# Designing a minibinder against a greasy patch with a basic rim

This site poses a mixed chemical problem. Its middle is hydrophobic and rewards side chains that bury well, while its rim carries positive charge and rewards acids. A binder has to serve both without putting the wrong chemistry in either place.

The target is the PTS system fructose-specific EIIABC component from Bacteria, part of a machinery that takes up sugar and phosphorylates it on the way in. The binder is a minibinder of 74 residues. Structures and outcomes alike are computed: every change in binding reported here is a prediction, and none has been measured.

Target sequence: METPKLCDLVDAGLIKDLDSVTKSEALDEMIELICQSERIVDRAAFREAVLARERLMSTGIGLSVAVPHVKISAVSDYVVAIGRSRSGIEFDSLDSQPVRLIFMVGASDRQAGAFVKLLARIVTLIKNGTTRLALLEADDPEGIRDALLAAESAEERAAEARAKVDSTRSGRSRFGKKSR

Starting binder: SDEEAIEALEEGFEDFPDVLRYFRSNPTPQHRRLFRQLEEAARSGTPEGRARVARLKEELQAQAVMGSVLEEDQ

Predicted structure:
Amino acid sequence: METPKLCDLVDAGLIKDLDSVTKSEALDEMIELICQSERIVDRAAFREAVLARERLMSTGIGLSVAVPHVKISAVSDYVVAIGRSRSGIEFDSLDSQPVRLIFMVGASDRQAGAFVKLLARIVTLIKNGTTRLALLEADDPEGIRDALLAAESAEERAAEARAKVDSTRSGRSRFGKKSR
Amino acid sequence: SDEEAIEALEEGFEDFPDVLRYFRSNPTPQHRRLFRQLEEAARSGTPEGRARVARLKEELQAQAVMGSVLEEDQ
Repeated sequence: METPKLCDLVDAGLIKDLDSVTKSEALDEMIELICQSERIVDRAAFREAVLARERLMSTGIGLSVAVPHVKISAVSDYVVAIGRSRSGIEFDSLDSQPVRLIFMVGASDRQAGAFVKLLARIVTLIKNGTTRLALLEADDPEGIRDALLAAESAEERAAEARAKVDSTRSGRSRFGKKSR
Repeated sequence: SDEEAIEALEEGFEDFPDVLRYFRSNPTPQHRRLFRQLEEAARSGTPEGRARVARLKEELQAQAVMGSVLEEDQ
């Protein structure tokens, strides 16, 4: 199953500038935002799962980014919400920096392989400092969406270029490990 | 037995071939406990055990993905 692209998941209606300054406020504000999606079919169950996951280990992963994520039956299909705080939220991040970008990710419990691939796609994009700056400098939610999609498109082209270079050098296997 | 459990789990990590290498390079008590829970669930032979294996595999994969953010910036 192909990993869903952010361009297909990210809707400007699920992007906002956050009013929150604390972790618990930010999580509740993000939960309120993402639950506007029809894909969250049980808000109370979703909220409980998000808070339980966050208590296990902070999803503030560094570089001023947090990725709260859950995979539960209360979600019918992949959904992503994005929150921005230019001033920063105290999120108990692994690098102790305030969080300025939150990507909340929900998935159905039937989507095991693609879920982790979606998280990896987000991480790949936000590791790029130019991408993080563009997200923080965007004027509004649509600007945030546009910057993220441009970053995704650029990463796809870069990945294709790397694969092409690898395939034209001698000694390289043409076979992926498994397809399909 | 631990090696057999790890080999059985490798099938679930094919899309992230370095996940097991990451955890072997970054052993924590929490990670070791999760691997033991995976081993116990896999050996149970029950539908509940298999569901638990799937959930624990995903958490390990997610933790490996998230942990890579700081490692590559060093």

On the target, I61, L63, V67, V116, L119 and V123 supply much of the greasy surface, with L56 and M57 along one edge. R53, K71 and K127 supply the charge, and H69 adds a polar spot. The starting binder has no reliably modelled position on this surface, so its contacts cannot be listed.

## Helices 2, 3 and 4, before the contacts are defined

The first candidate carries F16L in helix 2, Q30P in helix 3 and Q63L in helix 4. What the old residues touch is unknown. The candidate is predicted to bind about as well as the start, which remains the current lead. The new side chains have no dependable placement either, so the contacts offer no explanation.

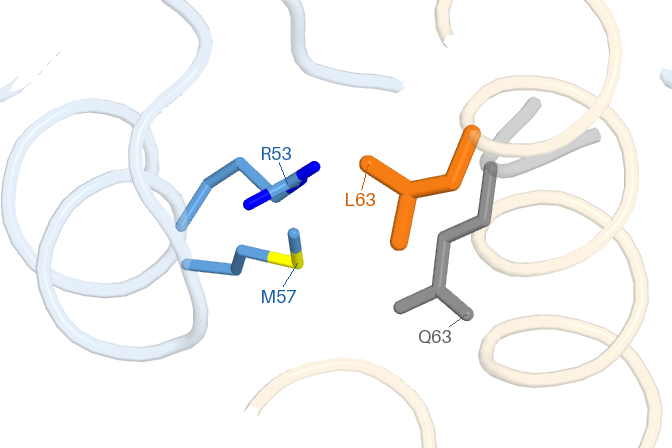
Q63L near R53 and M57 of the target, with the old side chain gray, the new one orange and the target's residues blue. Dashes in these pictures mark polar contacts in a single prediction; the text goes by what most predictions agree on, which may be fewer bonds.

The next candidate, again built on the start, combines E14A, in the loop before helix 2, with M66I and L70F in helix 4. Predicted binding is essentially unchanged, and the lead stays. Both helix 4 substitutions swap one hydrophobic side chain for another, which may be why little changes.

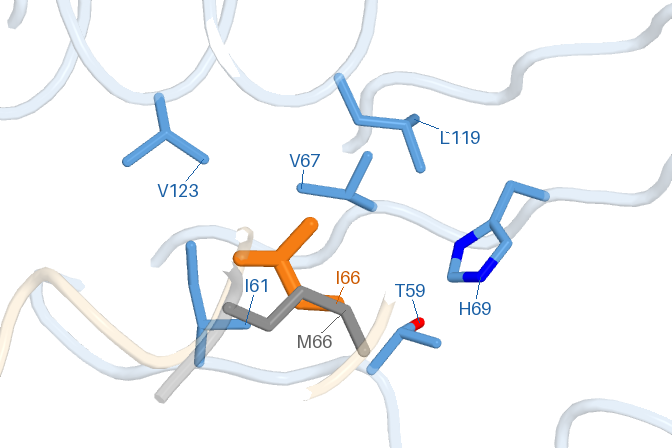
M66I beside the target's I61, V67, H69, L119 and V123.

Another candidate takes F16I in helix 2 with E58L and S68D in helix 4. It is predicted to bind more weakly than the start, so it is set aside. With no trustworthy contacts and three substitutions at once, the cause cannot be assigned.

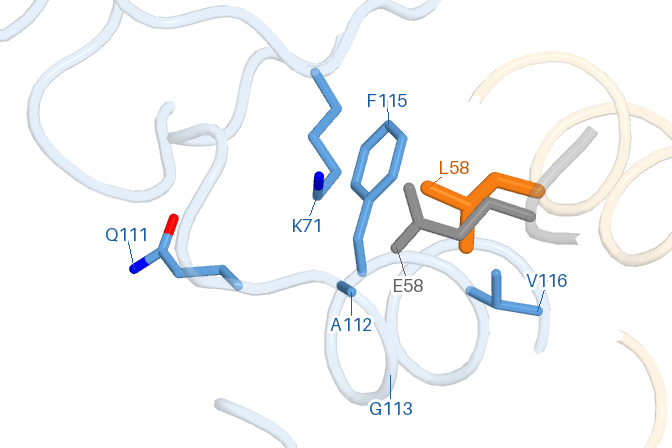
E58L beside the target's K71, F115 and V116.

E59D, V69D and L70H all fall in helix 4. Together they are predicted to impair binding, and the start is still the lead. Two of them replace hydrophobic side chains with polar ones, a poor match for a greasy surface if these positions face it, though the model does not settle that.

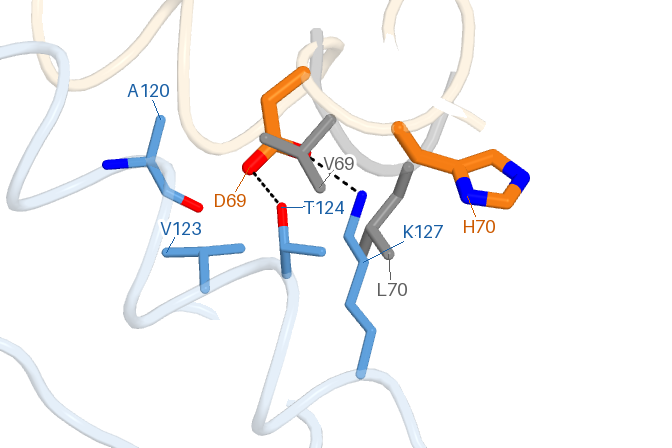
V69D and L70H near the target's A120, V123, T124 and K127, with the old binder laid onto the new pose.

Proline and serine come next: F16P in helix 2, Q30S in helix 3, and S68H in helix 4. The predicted binding is level with the start, which is kept. No contact is defined well enough to say why these substitutions are tolerated.

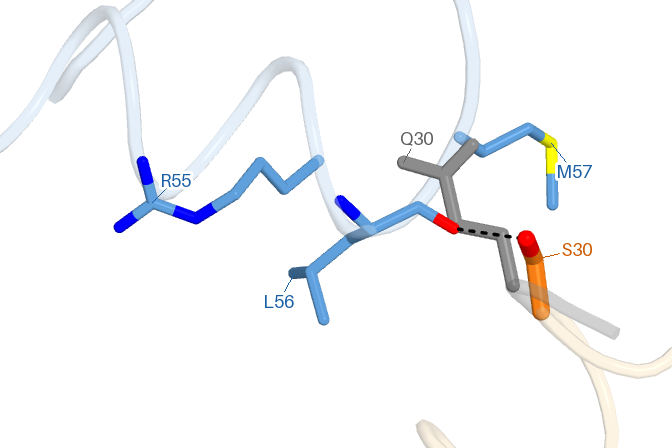
Q30S near the target's R55, L56 and M57, with the old binder laid onto the new pose.

The following candidate makes E14D in the loop, and E59K and E72L in helix 4. It is predicted to bind more weakly, leaving the start in place. Two acids are lost and one of them becomes a base, which may suit a positively charged rim badly, but the uncertain pose leaves this open.

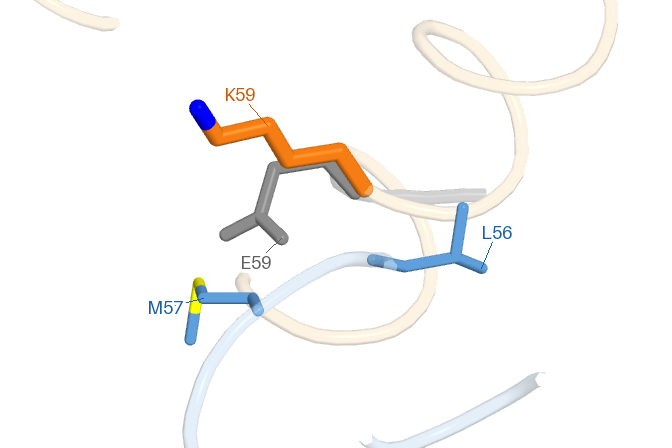
E59K near the target's L56 and M57, with the old binder laid onto the new pose.

## The hydrophobic middle, I61 to V123

E3A in helix 1 is now combined with R55Y and M66F in helix 4, still on the starting binder. This candidate is predicted to bind far more tightly, and it becomes the current lead. A pose can now be read: Y55 rests against the target's L56, and F66 sits among I61, V67, H69, L119 and V123, while A3 touches nothing consistently. Large aromatic side chains suit such a greasy surface, a likely reason for the gain, though the three substitutions are not separated.

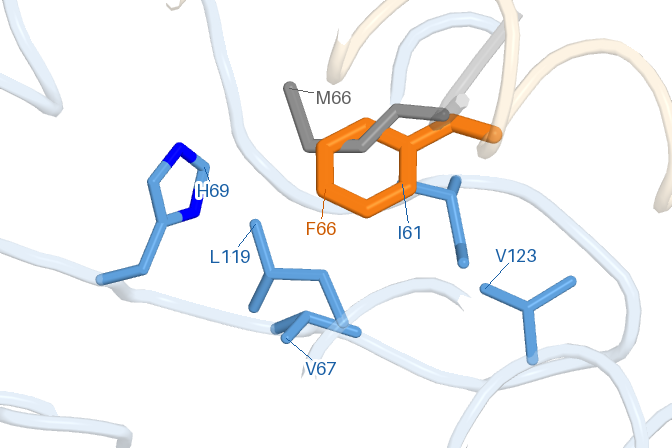
M66F among the target's I61, V67, H69, L119 and V123.

On this lead, Q30P and H31N change helix 3, where both old residues lie against the target's M57. V69I changes helix 4, where V69 meets I61, G62, L63 and V123. The candidate is predicted to improve binding, and it takes over as lead. P30 keeps M57, N31 nearly lets go of it, and I69 holds I61, L63 and V123 while reaching I126. The larger hydrophobic side chain at 69 may help; P30 and N31 cannot be ruled in or out.

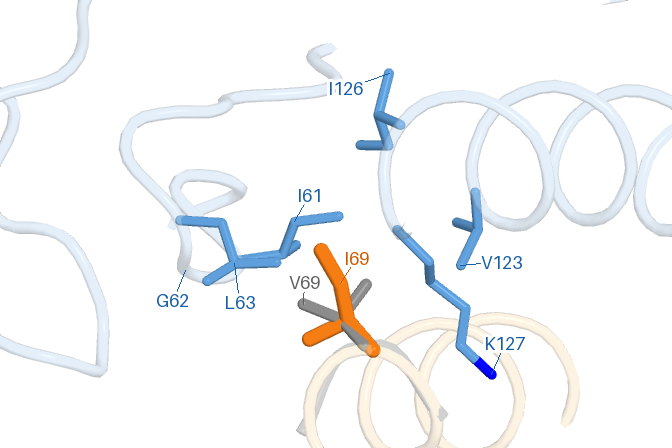
V69I beside the target's I61, G62, L63, V123, I126 and K127.

## The end of helix 4, near K127

E72A, late in helix 4, and D73N, in the loop after it, replace two acids that have no lasting contact in the current lead. Predicted binding hardly moves, and the lead is retained. N73 now lies against K127 and I69 reaches it too, but the backbone hydrogen bond from S68 to K127 disappears. These gains and losses may roughly cancel.

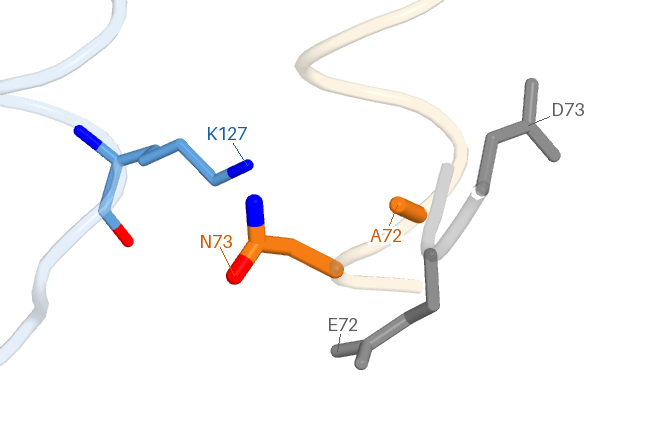
D73N and E72A near the target's K127, with the old binder laid onto the new pose.

The next candidate places three substitutions in helix 4: E48A, Q61L and S68M. In the lead E48 is free of the target, Q61 lies against V116, and the backbone of S68 hydrogen-bonds to K127. The candidate is predicted to bind about equally well, so the lead does not change. L61 still meets V116, M68 makes no lasting contact, and the backbone of I69 takes up a hydrogen bond to K127, which may compensate.

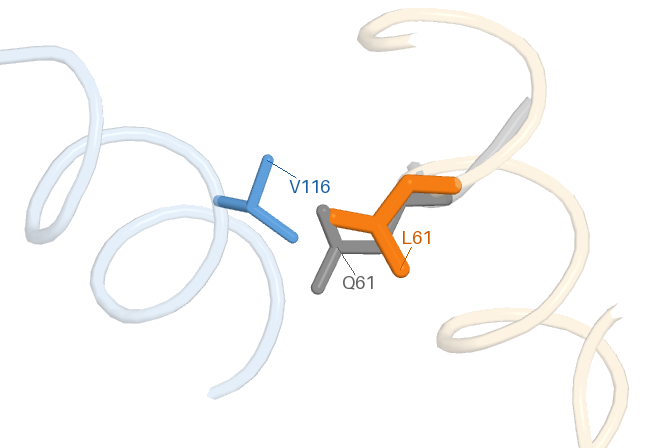
Q61L beside the target's V116.

R52V and S68A also sit in helix 4. R52 only grazes the target's L56, while S68 supplies the same backbone hydrogen bond to K127. This candidate is predicted to bind far more weakly and is dropped. The binder shifts: V52 and A68 have no lasting contacts, and Q61 and V65 lose theirs with V116, A120 and V123. The shift may account for the loss, but the contacts do not show which substitution causes it.

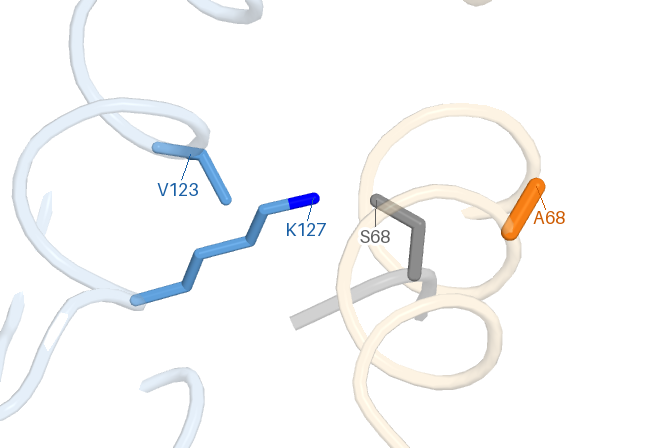
S68A near the target's V123 and K127.

## The V116 and L119 face, with its charged rim

Still on the lead with P30, N31 and I69, a candidate takes A62I and Q63T in helix 4 and D73N in the loop. A62 just reaches V116 and L119, Q63 leans on M57, and D73 is free. The candidate is predicted to bind more tightly, becoming the new lead. I62 now fills in against H69, F115, V116 and L119; T63 keeps M57, and N73 only grazes K127. The added hydrophobic contact at 62 is the likeliest reason, although the substitutions arrive together.

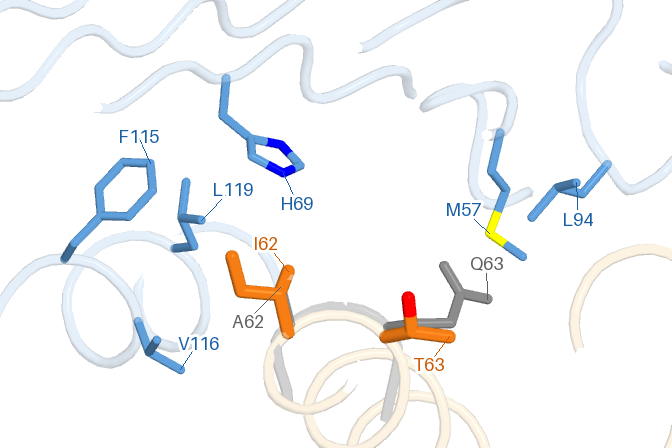
A62I and Q63T among the target's M57, H69, L94, F115, V116 and L119.

E58I, E59N and V65T then alter helix 4 of this lead. E58 forms a salt bridge with K71 and also meets V116. E59 forms one with R53, hydrogen-bonds to H69 and lies against R53 and L56. V65 meets A120. The candidate is predicted to impair binding, so its substitutions are not carried forward. I58 makes only light contacts, N59 keeps a hydrogen bond to R53 without the charge, and T65 moves to V116. Losing two salt bridges is a plausible reason.

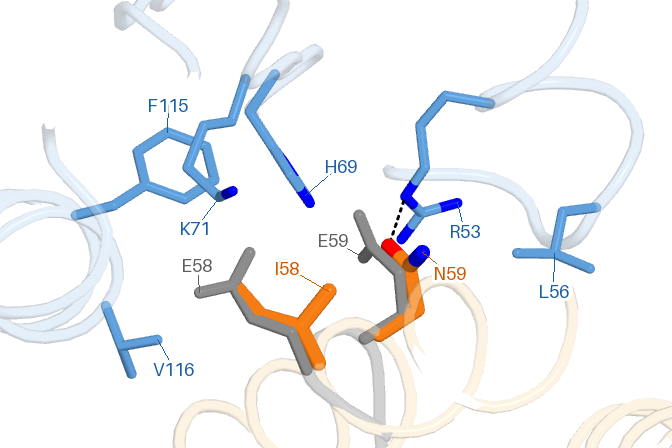
E59N and E58I beside the target's R53, L56, H69, K71, F115 and V116.

## The L56 and M57 edge

E14A in the loop, Q37L in helix 3 and E72A in helix 4 make up the next candidate. E14 is free, Q37 skims the target's L56, and E72 now forms a salt bridge with K127. Predicted binding is about the same, and the lead holds. A72 keeps only a slight contact with K127, while the side chain of R33 gains a hydrogen bond to the backbone of the target's L56, which may offset the lost charge pair.

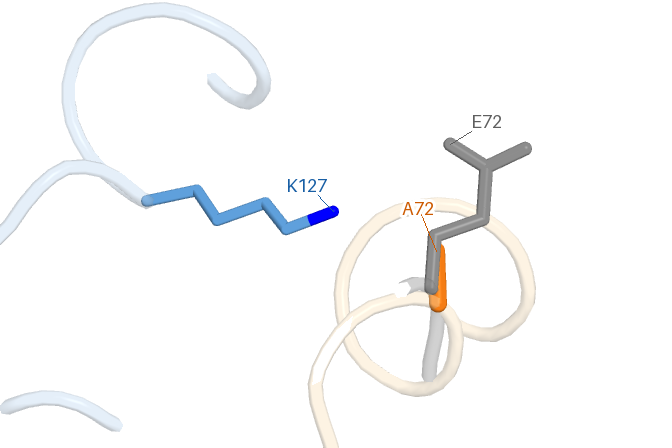
E72A near the target's K127.

L34V in helix 3 comes with R52G in helix 4. L34 lies against the target's L56, which R52 only grazes. The candidate is predicted to bind far more weakly, and the lead stands. V34 keeps L56 and adds M57, whereas G52 touches nothing and V65 loses A120. Such modest contact changes do not explain so large a drop.

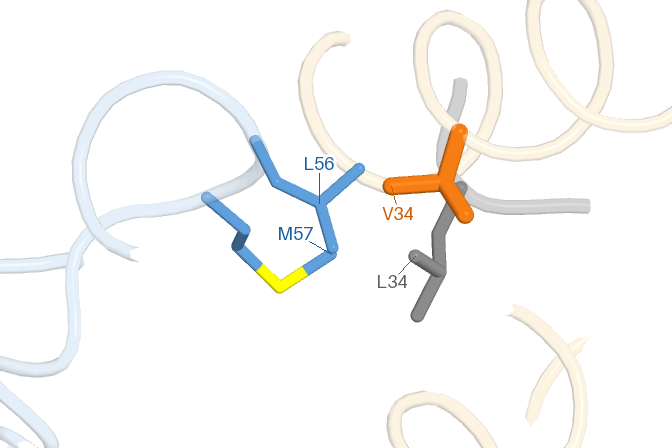
L34V beside the target's L56 and M57.

## From V116 across to K127

F35I in helix 3 joins Q61L in helix 4. F35 has no lasting contact with the target, and Q61 lies against V116. This candidate is predicted to improve binding and becomes the lead. I35 still stays clear of the target and L61 still meets V116. Leucine is the better chemical match for a valine, but the contact list is unchanged at both positions, so the gain is not really explained.

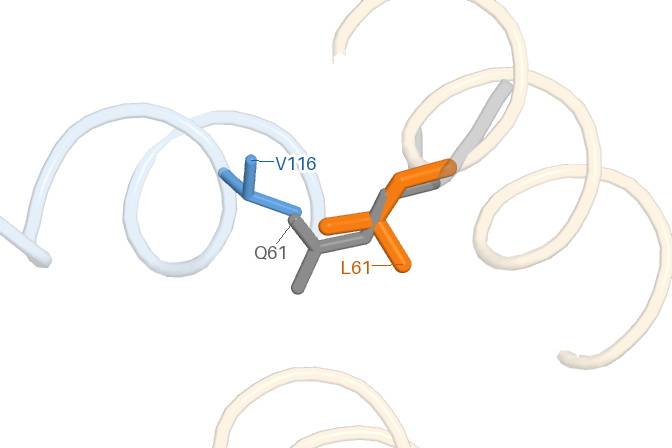
Q61L beside the target's V116.

I62A and I69A trim two helix 4 side chains of the new lead. I62 meets H69, F115, V116 and L119; I69 meets A120, V123 and K127, and its backbone hydrogen-bonds to K127. The candidate is predicted to bind more weakly, so both isoleucines stay. A62 keeps only V116, and A69 just grazes V123 and K127. Lost hydrophobic contact is the likely reason, shared between the two positions.

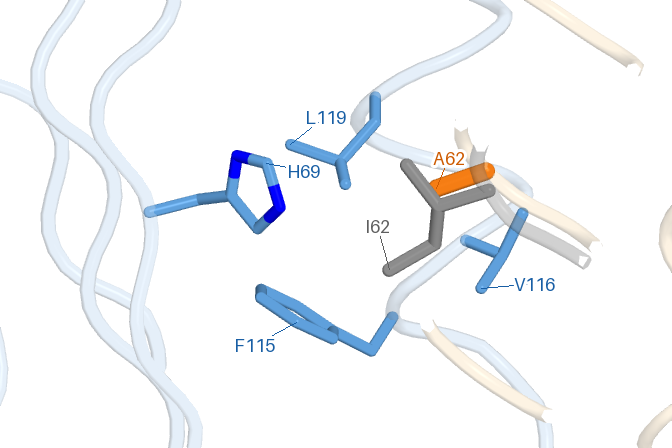
I62A beside the target's H69, F115, V116 and L119.

The best design overall is therefore the lead carrying F35I and Q61L on top of the earlier gains, and it is predicted to bind far more tightly than the start.

Final binder: SDAEAIEALEEGFEDFPDVLRYFRSNPTPPNRRLIRQLEEAARSGTPEGRARVAYLKEELLITAVFGSILEENQ

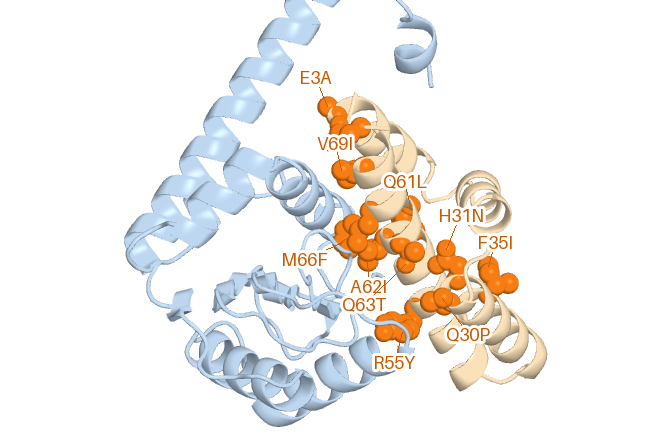
The whole final complex, with the target pale blue, the binder pale orange, and the side chains that differ from the start shown as orange spheres.

## What this target wants from a binder

The predictions favor a helix 4 that lays a hydrophobic stripe across the middle of the site. Position 66 suits a large aromatic: F66 meets I61, V67, L119 and V123. Positions 62 and 69 suit isoleucine, and cutting both to alanine costs predicted binding. Position 70 is best kept hydrophobic, and leucine at 61 fits against V116, though its benefit is not isolated. Along the edge, Y55, L34 and P30 cover the target's L56 and M57.

On the rim, acids suit positions 58 and 59, where they pair with K71 and R53. Every candidate that changes either one is predicted to bind more weakly, always alongside other substitutions. E72 can pair with K127, yet its replacement by alanine is tolerated twice, so that acid looks helpful at most.

The choices to avoid are polar or shortened side chains in the hydrophobic stripe and the loss of acids at 58 and 59. R52 also deserves caution: both candidates that replace it are predicted to be far weaker, though each carries a second substitution and the contacts do not show why.